A nanobody against a helical surface of a SprT-like protein

A surface that mixes charged and nonpolar groups poses a problem for any binder: covering hydrocarbon is favorable, but a charge stripped of water needs a partner in return. The SprT-like domain-containing protein from Crocinitomicaceae presents such a surface, largely on helices, and the binder here is a nanobody of 116 residues. All structures and binding effects described come from computation rather than measurement.

Target sequence: MVQFSETLRPFLPSGTEYYVAKFLIEHVVHFKVSKKRSTKLGDYRQPFEGEPHRISVNGDLNQYAFLVTTIHEMAHLTTFDKFGNRVKSHGKEWKAEFADLFQPIVERDILPSDVTMAVNNYLKNAKAASCSDERLYRVLRRYNKNKGILVEHLEMGAIFEIKGRAFQLGKKLRKRYECKDLANGKTYRVLGLAEIDKLREDE

Starting nanobody: EVQLVESGGGLVQAGGSLGLSCSASGLTFSLYSMGWYRQAPGKQREFVARIYIGGHSNYADTVKGRFTISRDNAKNTVYLQMNSLKPEDTAVYYCSSEDGFGDEYWGQGTLVTVSS

Modelled complex:
Amino acid sequence: MVQFSETLRPFLPSGTEYYVAKFLIEHVVHFKVSKKRSTKLGDYRQPFEGEPHRISVNGDLNQYAFLVTTIHEMAHLTTFDKFGNRVKSHGKEWKAEFADLFQPIVERDILPSDVTMAVNNYLKNAKAASCSDERLYRVLRRYNKNKGILVEHLEMGAIFEIKGRAFQLGKKLRKRYECKDLANGKTYRVLGLAEIDKLREDE
Amino acid sequence: EVQLVESGGGLVQAGGSLGLSCSASGLTFSLYSMGWYRQAPGKQREFVARIYIGGHSNYADTVKGRFTISRDNAKNTVYLQMNSLKPEDTAVYYCSSEDGFGDEYWGQGTLVTVSS
């Protein structure tokens, strides 16, 4: 118990390590801190053919995003334990489990007030999306050490780089922007929340 | 405030059975591991049984096969069914709980006396 909580310490807010470790050990969860994944921040997989509960969470997340994502996956576990596969993945049952799992942390005033408020608002909003909810993750992003520029911060026509490739910002869709790859001329739909590596200045 | 209240203690003859219960309040019960400990006169408190939040149980060797711990999360209650009781099971039985933040909570205990 204590040794596993120390392994989690670099990833979690101080005072939450043992709570998370206790849950994972006592539910016999195979837990993995994953390298960055572009399509998801965490993953839960139910027991299957002798395999235990399995949870993975991206290791590049700041401590508050890591905690929220971990509790999100723990809520899938407790939802599965109580209801099996008979309920919606992020329906009212999941929301109740997430709230119950987060309540002891809220009661101890461990987290910044803006994070606590954002989680509570997320749970109250019936139209709230998955843990990729833009409002919640904008608040969590405030705690990134390397706060970069997001695509949505740019003006139309700005030229920017992601992973060494240059793009020009086009029109906004709902959550995405049309971005023209200047090397091949193709247009991609890039999330407004995507972080750029570099903004190019005009010559 | 967290409160744990044991009940079900009493006098029972050797070979008999007795069920203890512990009612919990002031906590989100399903997030706590629950346990039973006992203390005989003149002896140190000793572990009897624990039930984890995942539902698995662990027992002291001296009670394996005779005692069963269970929990009802809907009633915020943990139980200890004691069968094949022996005079050496005579003790004050304490309910305990532990949260994930290092806090321990204890009940006031219930006396079990096993007579020959």
């Amino acid at each position: 118990m204590v040794q596993f909580s120390e392994t989690l310490r670099p990833f979690l807010p101080s005072g939450t390590e043992y709570y998370v470790a206790k849950f994972l050990i006592e539910h016999v969860v195979h837990f993995k801190v994953s390298k960055k994944r572009s399509t998801k921040l965490g993953d839960y997989r139910q027991p299957f053919e002798g395999e235990p509960h399995r949870i993975s969470v991206n290791g590049d997340l700041n401590q508050y995003a890591f905690l929220v994502t971990t509790i999100h996956e723990m809520a899938h576990l407790t939802t599965f334990d109580k209801f099996g596969n008979r309920v919606k993945s992020h329906g009212k049952e999941w929301k109740a489990e997430f709230a119950d799992l987060f309540q002891p942390i809220v009661e101890r005033d461990i987290l910044p007030s803006d994070v606590t408020m954002a989680v509570n608002n997320y749970l109250k909003n019936a139209k709230a999306a998955s843990c990729s909810d833009e409002r919640l993750y904008r608040v969590l992003r405030r705690y990134n050490k390397n706060k970069g520029i997001l695509v949505e911060h740019l003006e139309m026509g700005a030229i920017f780089e992601i992973k060494g490739r240059a793009f020009q910002l086009g029109k906004k869709l709902r959550k995405r922007y049309e971005c023209k790859d200047l090397a091949n001329g193709k247009t991609y739909r890039v999330l407004g929340l995507a972080e750029i590596d570099k903004l190019r200045e005009d010559e | 405030e967290v409160q744990l209240v044991e009940s079900g203690g009493g006098l029972v003859q050797a070979g008999g059975s007795l069920g203890l219960s512990c009612s919990a309040s002031g906590l989100t019960f399903s997030l706590y591991s629950m346990g039973w400990y006992r203390q005989a006169p003149g002896k140190q408190r000793e572990f009897v049984a624990r039930i984890y939040i995942g539902g698995h149980s662990n027992y002291a060797d001296t009670v394996k096969g005779r005692f069963t711990i269970s929990r009802d999360n809907a009633k915020n209650t943990v139980y200890l069914q004691m069968n094949s009781l022996k005079p050496e099971d005579t003790a004050v039985y304490y309910c305990s709980s532990e949260d994930g933040f290092g806090d321990e909570y204890w009940g006031q205990g219930t006396l079990v006396t096993v007579s020959s």

Residues are numbered sequentially along each chain, without an antibody numbering scheme. At the outset, the nanobody's CDR1 places Leu31 against target Leu101 and Pro104, while Ser33 hydrogen-bonds to Lys22 and Glu26. In CDR2, Tyr52 and Ile53 gather around target Glu26. In CDR3, Phe101 lies on a largely nonpolar patch, Glu98 pairs with target Lys22, and Asp99 and Asp103 pair with target Arg108. Each design mutates the running best, initially this starting sequence, and is compared with it.

With S33N, the binder likely ranks far below the running best. Ser33 reaches target Lys22 and Glu26 with a small hydroxyl, and the longer amide of asparagine may not fit the same space. The variant yields no reliable bound structure, so this remains an inference. Serine stays.

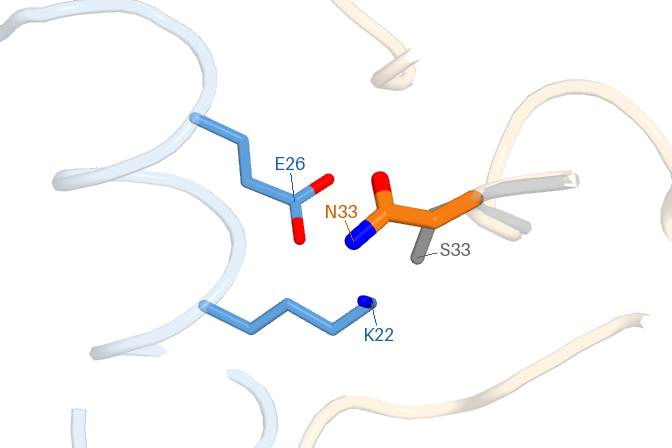
S33N laid onto the earlier pose near target Lys22 and Glu26, with the old side chain gray, the new one orange and target residues blue. Dashes in these pictures mark polar contacts in a single prediction; some don't hold up in repeat predictions, and the text doesn't count them.

The F101L variant's affinity is estimated to be much lower than that of the running best. The Phe101 ring spreads across target Gly15, Tyr19, Pro104, Ile105, Arg108 and Ile110. Leucine is also hydrophobic but is smaller and not flat, and it probably cannot cover this patch, although the modeling leaves its placement unresolved.

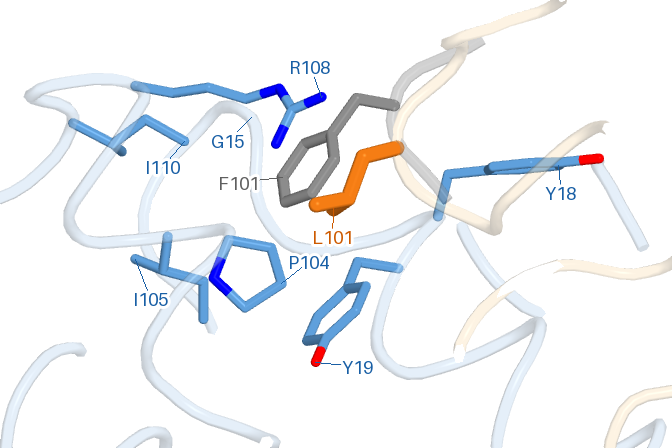
F101L laid onto the earlier pose among target Tyr19, Pro104, Ile105 and Arg108.

If I53M goes ahead, the running best is predicted to be outperformed by a wide margin. Ile53 rests against target Phe23, Glu26 and His27, with a backbone hydrogen bond to Glu26. Methionine keeps all of this and also reaches Lys22, while the binder's His56 settles against Glu26. A longer, flexible chain seems to follow this surface better than a branched one. Met53 is carried forward.

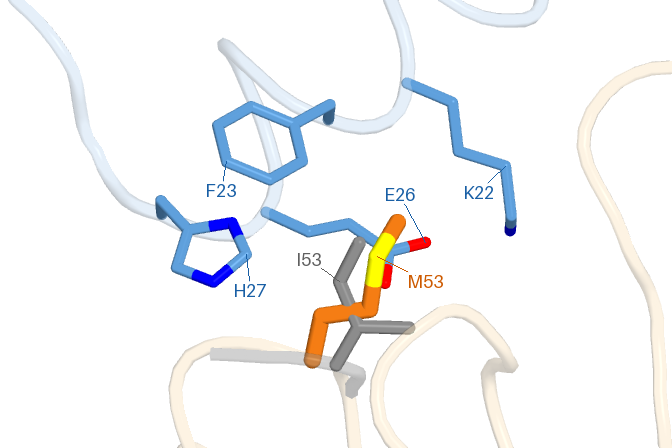
I53M beside target Lys22, Phe23, Glu26 and His27.

For the S30Y variant, binding to the target probably improves. Ser30, in CDR1, has no lasting contact. Tyrosine extends to target Thr78, Lys82 and Asp100 and hydrogen-bonds to Glu97 and Asp100, and the neighboring Leu31 now touches Asp100 as well. A ring tipped with a hydroxyl plausibly suits this polar region because it covers surface while offering the carboxylates a donor. Tyr30 joins the running best.

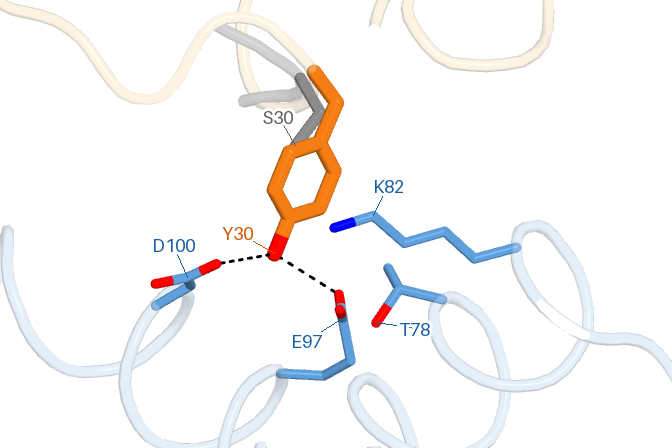
S30Y with target Thr78, Lys82, Glu97 and Asp100.

Modeling suggests that, upon Y105F, the binder retains its affinity. Neither tyrosine nor phenylalanine at this CDR3 position engages the target steadily, so the deleted hydroxyl has no evident role at the interface. The mutation is not adopted.

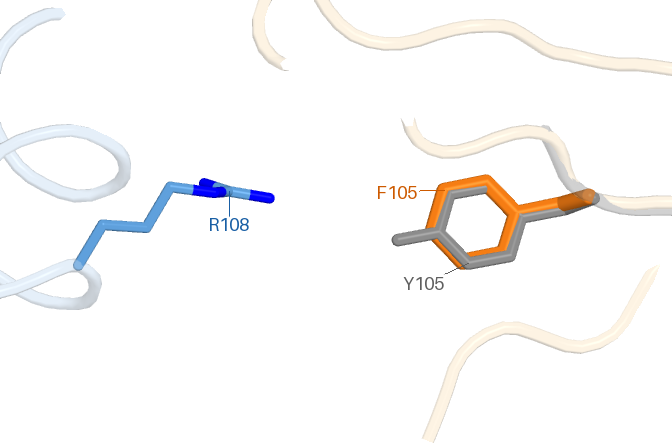
Y105F shown with target Arg108.

With D99Y, the binder is expected to rank well below the running best. The mutation removes the salt bridge from Asp99 to target Arg108 and puts a bulky ring into CDR3. Lost charge pairing, crowding or an altered loop could each contribute, and without a dependable model of the complex they cannot be separated. Asp99 remains.

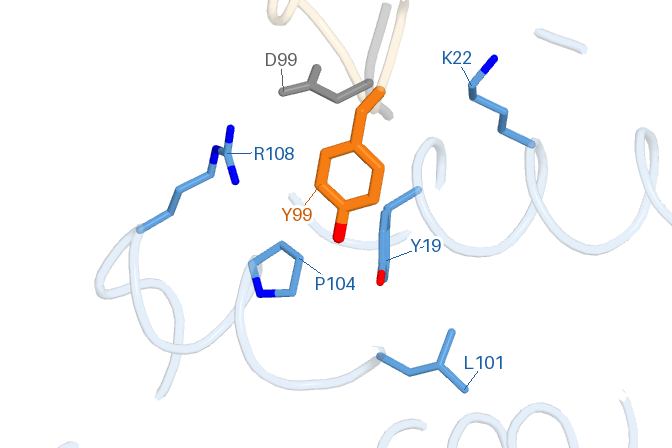
D99Y laid onto the earlier pose near target Tyr19, Lys22 and Arg108.

The G100L variant's affinity is estimated to exceed that of the running best. The binder's Gly100 offers only a main-chain hydrogen bond to target Tyr19. Leucine gives this up and lays its side chain against Tyr19, Lys22 and Phe23. The surroundings adjust: Ser33 loses its bond to Lys22, Met53 leaves Phe23, and Asp99 parts from Arg108, while Glu98 packs against Lys22 and comes near the like charge of Glu26. The newly buried nonpolar surface apparently outweighs these costs, and Leu100 is kept.

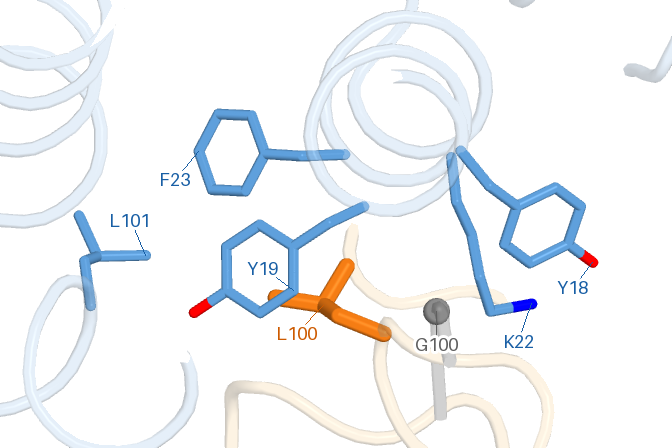
G100L against target Tyr19, Lys22 and Phe23.

If M53H goes ahead, the running best is predicted to remain much the better binder. Histidine hydrogen-bonds to target Glu26 and His27, but it lacks methionine's contact with Lys22, and the binder's His56 comes away from Glu26. Together with the isoleucine result, this suggests that nonpolar reach and flexibility matter more here than added polar bonding. Methionine stays.

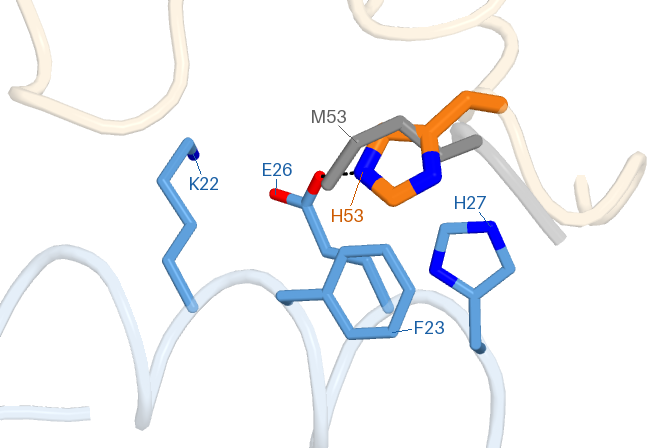
M53H beside target Lys22, Phe23, Glu26 and His27.

For the L100F variant, binding probably deteriorates sharply. Phenylalanine restores the main-chain bond to target Tyr19, and the Ser33 bond to Lys22 and the Met53 contact with Phe23 both return. The ring, however, lies on Tyr19 and Pro104, abandoning leucine's place against Lys22 and Phe23, and the binder's Phe101 loses Tyr19. The adjacent rings seem to compete for one patch, whereas leucine occupies a space of its own and is retained.

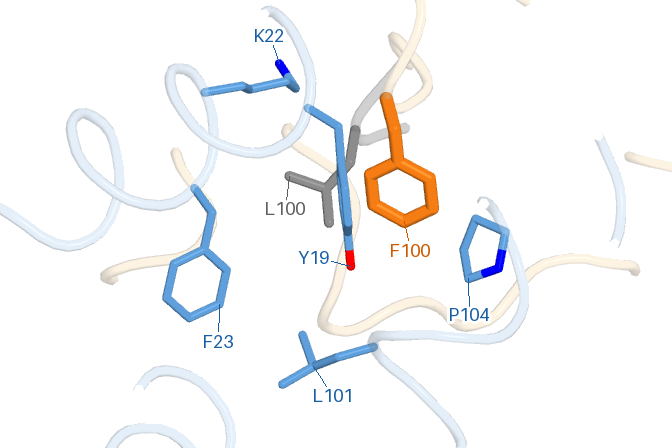
L100F among target Tyr19, Lys22, Phe23 and Pro104.

Modeling suggests that D99N leaves affinity about where it is. In the running best, Asp99 no longer pairs with target Arg108 and only grazes Lys22, as does asparagine. The charge thus appears dispensable in this setting when size is preserved. With nothing gained, aspartate stays.

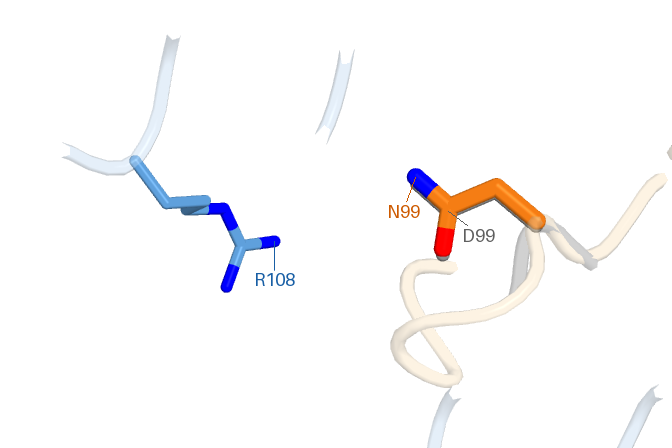
D99N shown with target Arg108.

With Y30D, the binder likely falls far below the running best. Tyr30 lies along target Thr78 and Lys82 and hydrogen-bonds to Glu97 and Asp100. Aspartate is much shorter and would bring a negative charge toward those acids. Lost packing and repulsion are reasonable explanations, though no convincing bound arrangement emerges to confirm them. Tyrosine is kept.

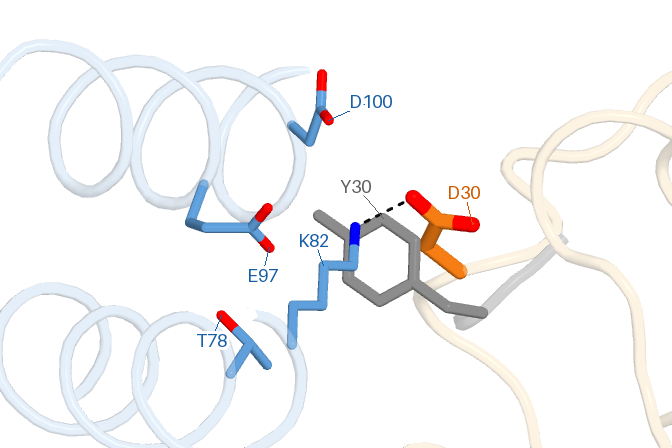
Y30D with target Thr78, Lys82, Glu97 and Asp100.

The affinity of F101L, now made alongside Tyr30, Met53 and Leu100, is estimated to be far lower than that of the running best. Here leucine can be placed: it touches target Tyr19, Pro104 and Arg108 but misses Ile105 and Ile110. Ser33 regains its bond to Lys22, while Tyr30 loses its packing on Asp100. The result supports the idea that the full ring is needed to reach the target's isoleucines, and Phe101 stays.

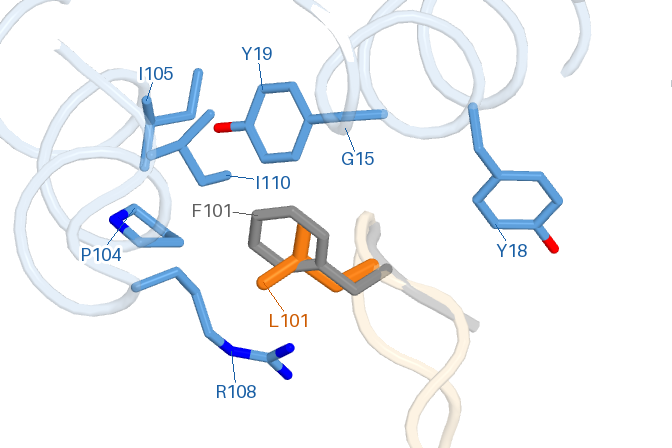
F101L among target Tyr19, Pro104, Ile105, Arg108 and Ile110.

If T28N goes ahead, the running best is expected to be roughly matched. Thr28, in CDR1, leans on target Asp100, which asparagine only brushes, and Phe101 slips off target Ile110. These contacts appear peripheral enough to loosen at little cost. Threonine is retained.

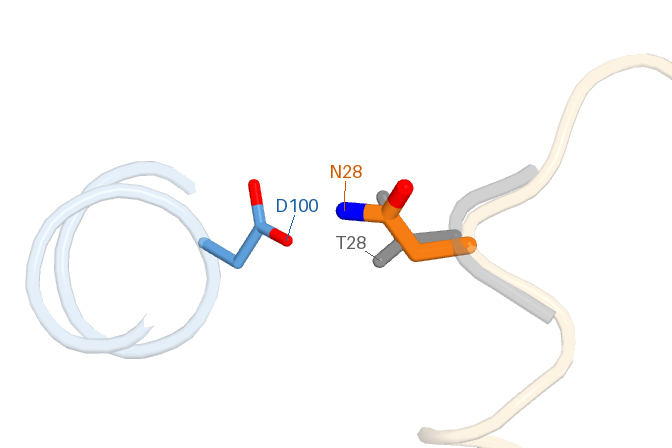
T28N next to target Asp100.

For the L31F variant, binding probably weakens. Phenylalanine keeps leucine's contacts with target Asp100 and Leu101 and adds Thr78. The neighboring Tyr30, however, shifts toward target His27 and Asp81, trading its hydrogen bonds to Glu97 and Asp100 for a bond to Asp81. The larger residue seems to push its neighbor out of a better position, so Leu31 remains.

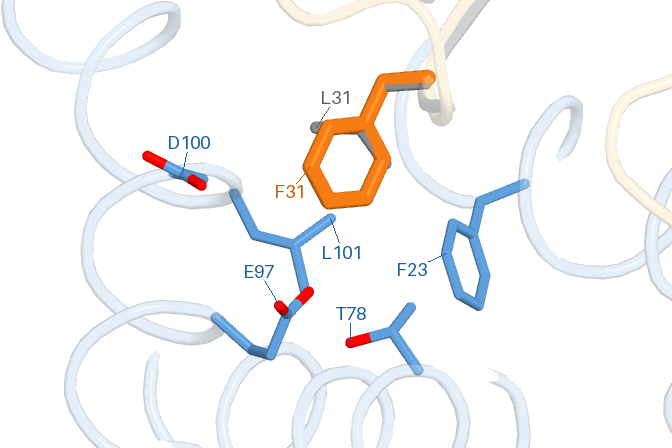
L31F near target Thr78, Glu97, Asp100 and Leu101.

Modeling suggests that, upon E98F, the binder loses much of its affinity. Glu98 packs against target Lys22 and forms a salt bridge with it. Phenylalanine scarcely reaches the lysine, and Phe101 loses contact with Ile110. Although the mutation removes a negative charge near target Glu26, the ion pair appears to be worth more than that relief. Glutamate stays.

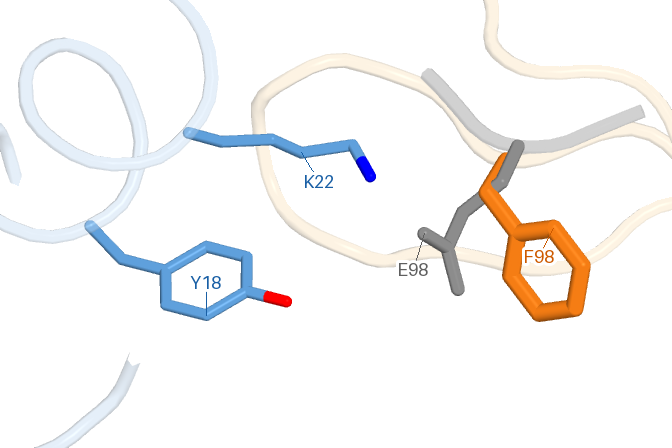
E98F with target Tyr18 and Lys22.

With F101I, the binder is predicted to rank far below the running best. The ring spanning target Tyr19, Pro104, Ile105, Arg108 and Ile110 gives way to a compact, branched chain, and the complex cannot be modeled with confidence. As with leucine, hydrophobicity without the ring's breadth seems insufficient, and the mutation is set aside.

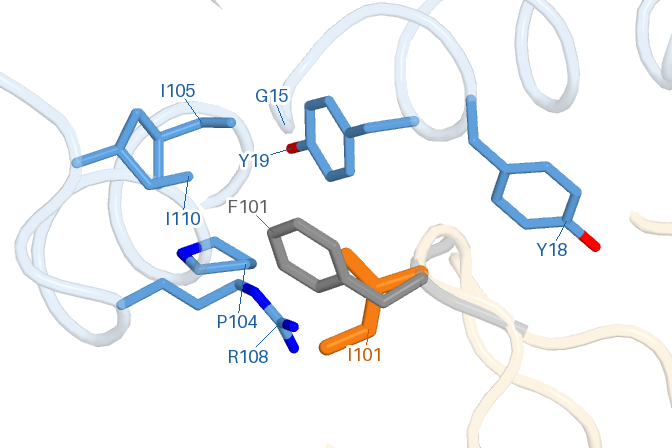
F101I laid onto the earlier pose among target Tyr19, Pro104, Ile105 and Arg108.

The best design overall is S30Y/I53M/G100L. It is predicted to bind far better than the starting nanobody, and its interface is modeled with confidence.

Final nanobody: EVQLVESGGGLVQAGGSLGLSCSASGLTFYLYSMGWYRQAPGKQREFVARIYMGGHSNYADTVKGRFTISRDNAKNTVYLQMNSLKPEDTAVYYCSSEDLFGDEYWGQGTLVTVSS

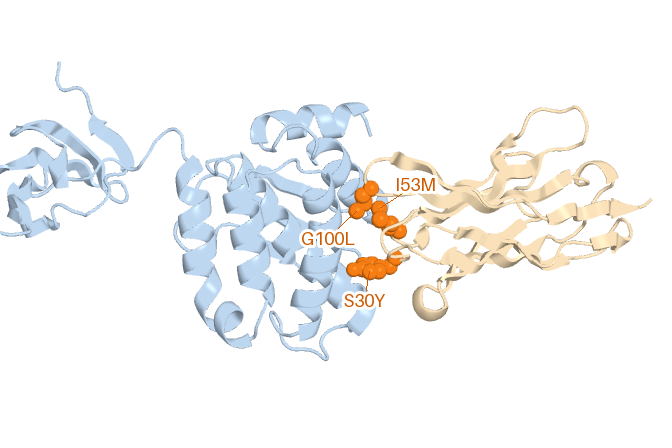
The final complex, with the target pale blue, the binder pale orange and the side chains of S30Y/I53M/G100L as orange spheres.

For this target, the predictions favor side chains matched closely in shape to each patch. Binder position 101 calls for a broad aromatic ring over target Tyr19, Pro104 and Ile105. Position 100 is best served by leucine against Tyr19, Lys22 and Phe23, and position 53 by a flexible, nonpolar methionine along Lys22, Glu26 and His27. The polar regions favor complementary partners: tyrosine at binder position 30 for target Glu97 and Asp100, and glutamate at position 98 for Lys22. The binder's Asp103 keeps its salt bridge to Arg108, though its contribution is untested.

The same predictions argue against rings at binder positions 31 and 100, where they disturb useful neighbors, and against tyrosine at 99 or phenylalanine at 98. They also disfavor an acid at 30, asparagine in place of the small Ser33, histidine at 53 and smaller aliphatic residues at 101. Conservative changes at 28, 99 and 105 are expected to matter little. Added bulk is favored where it reaches unoccupied target surface and leaves the main anchors in place.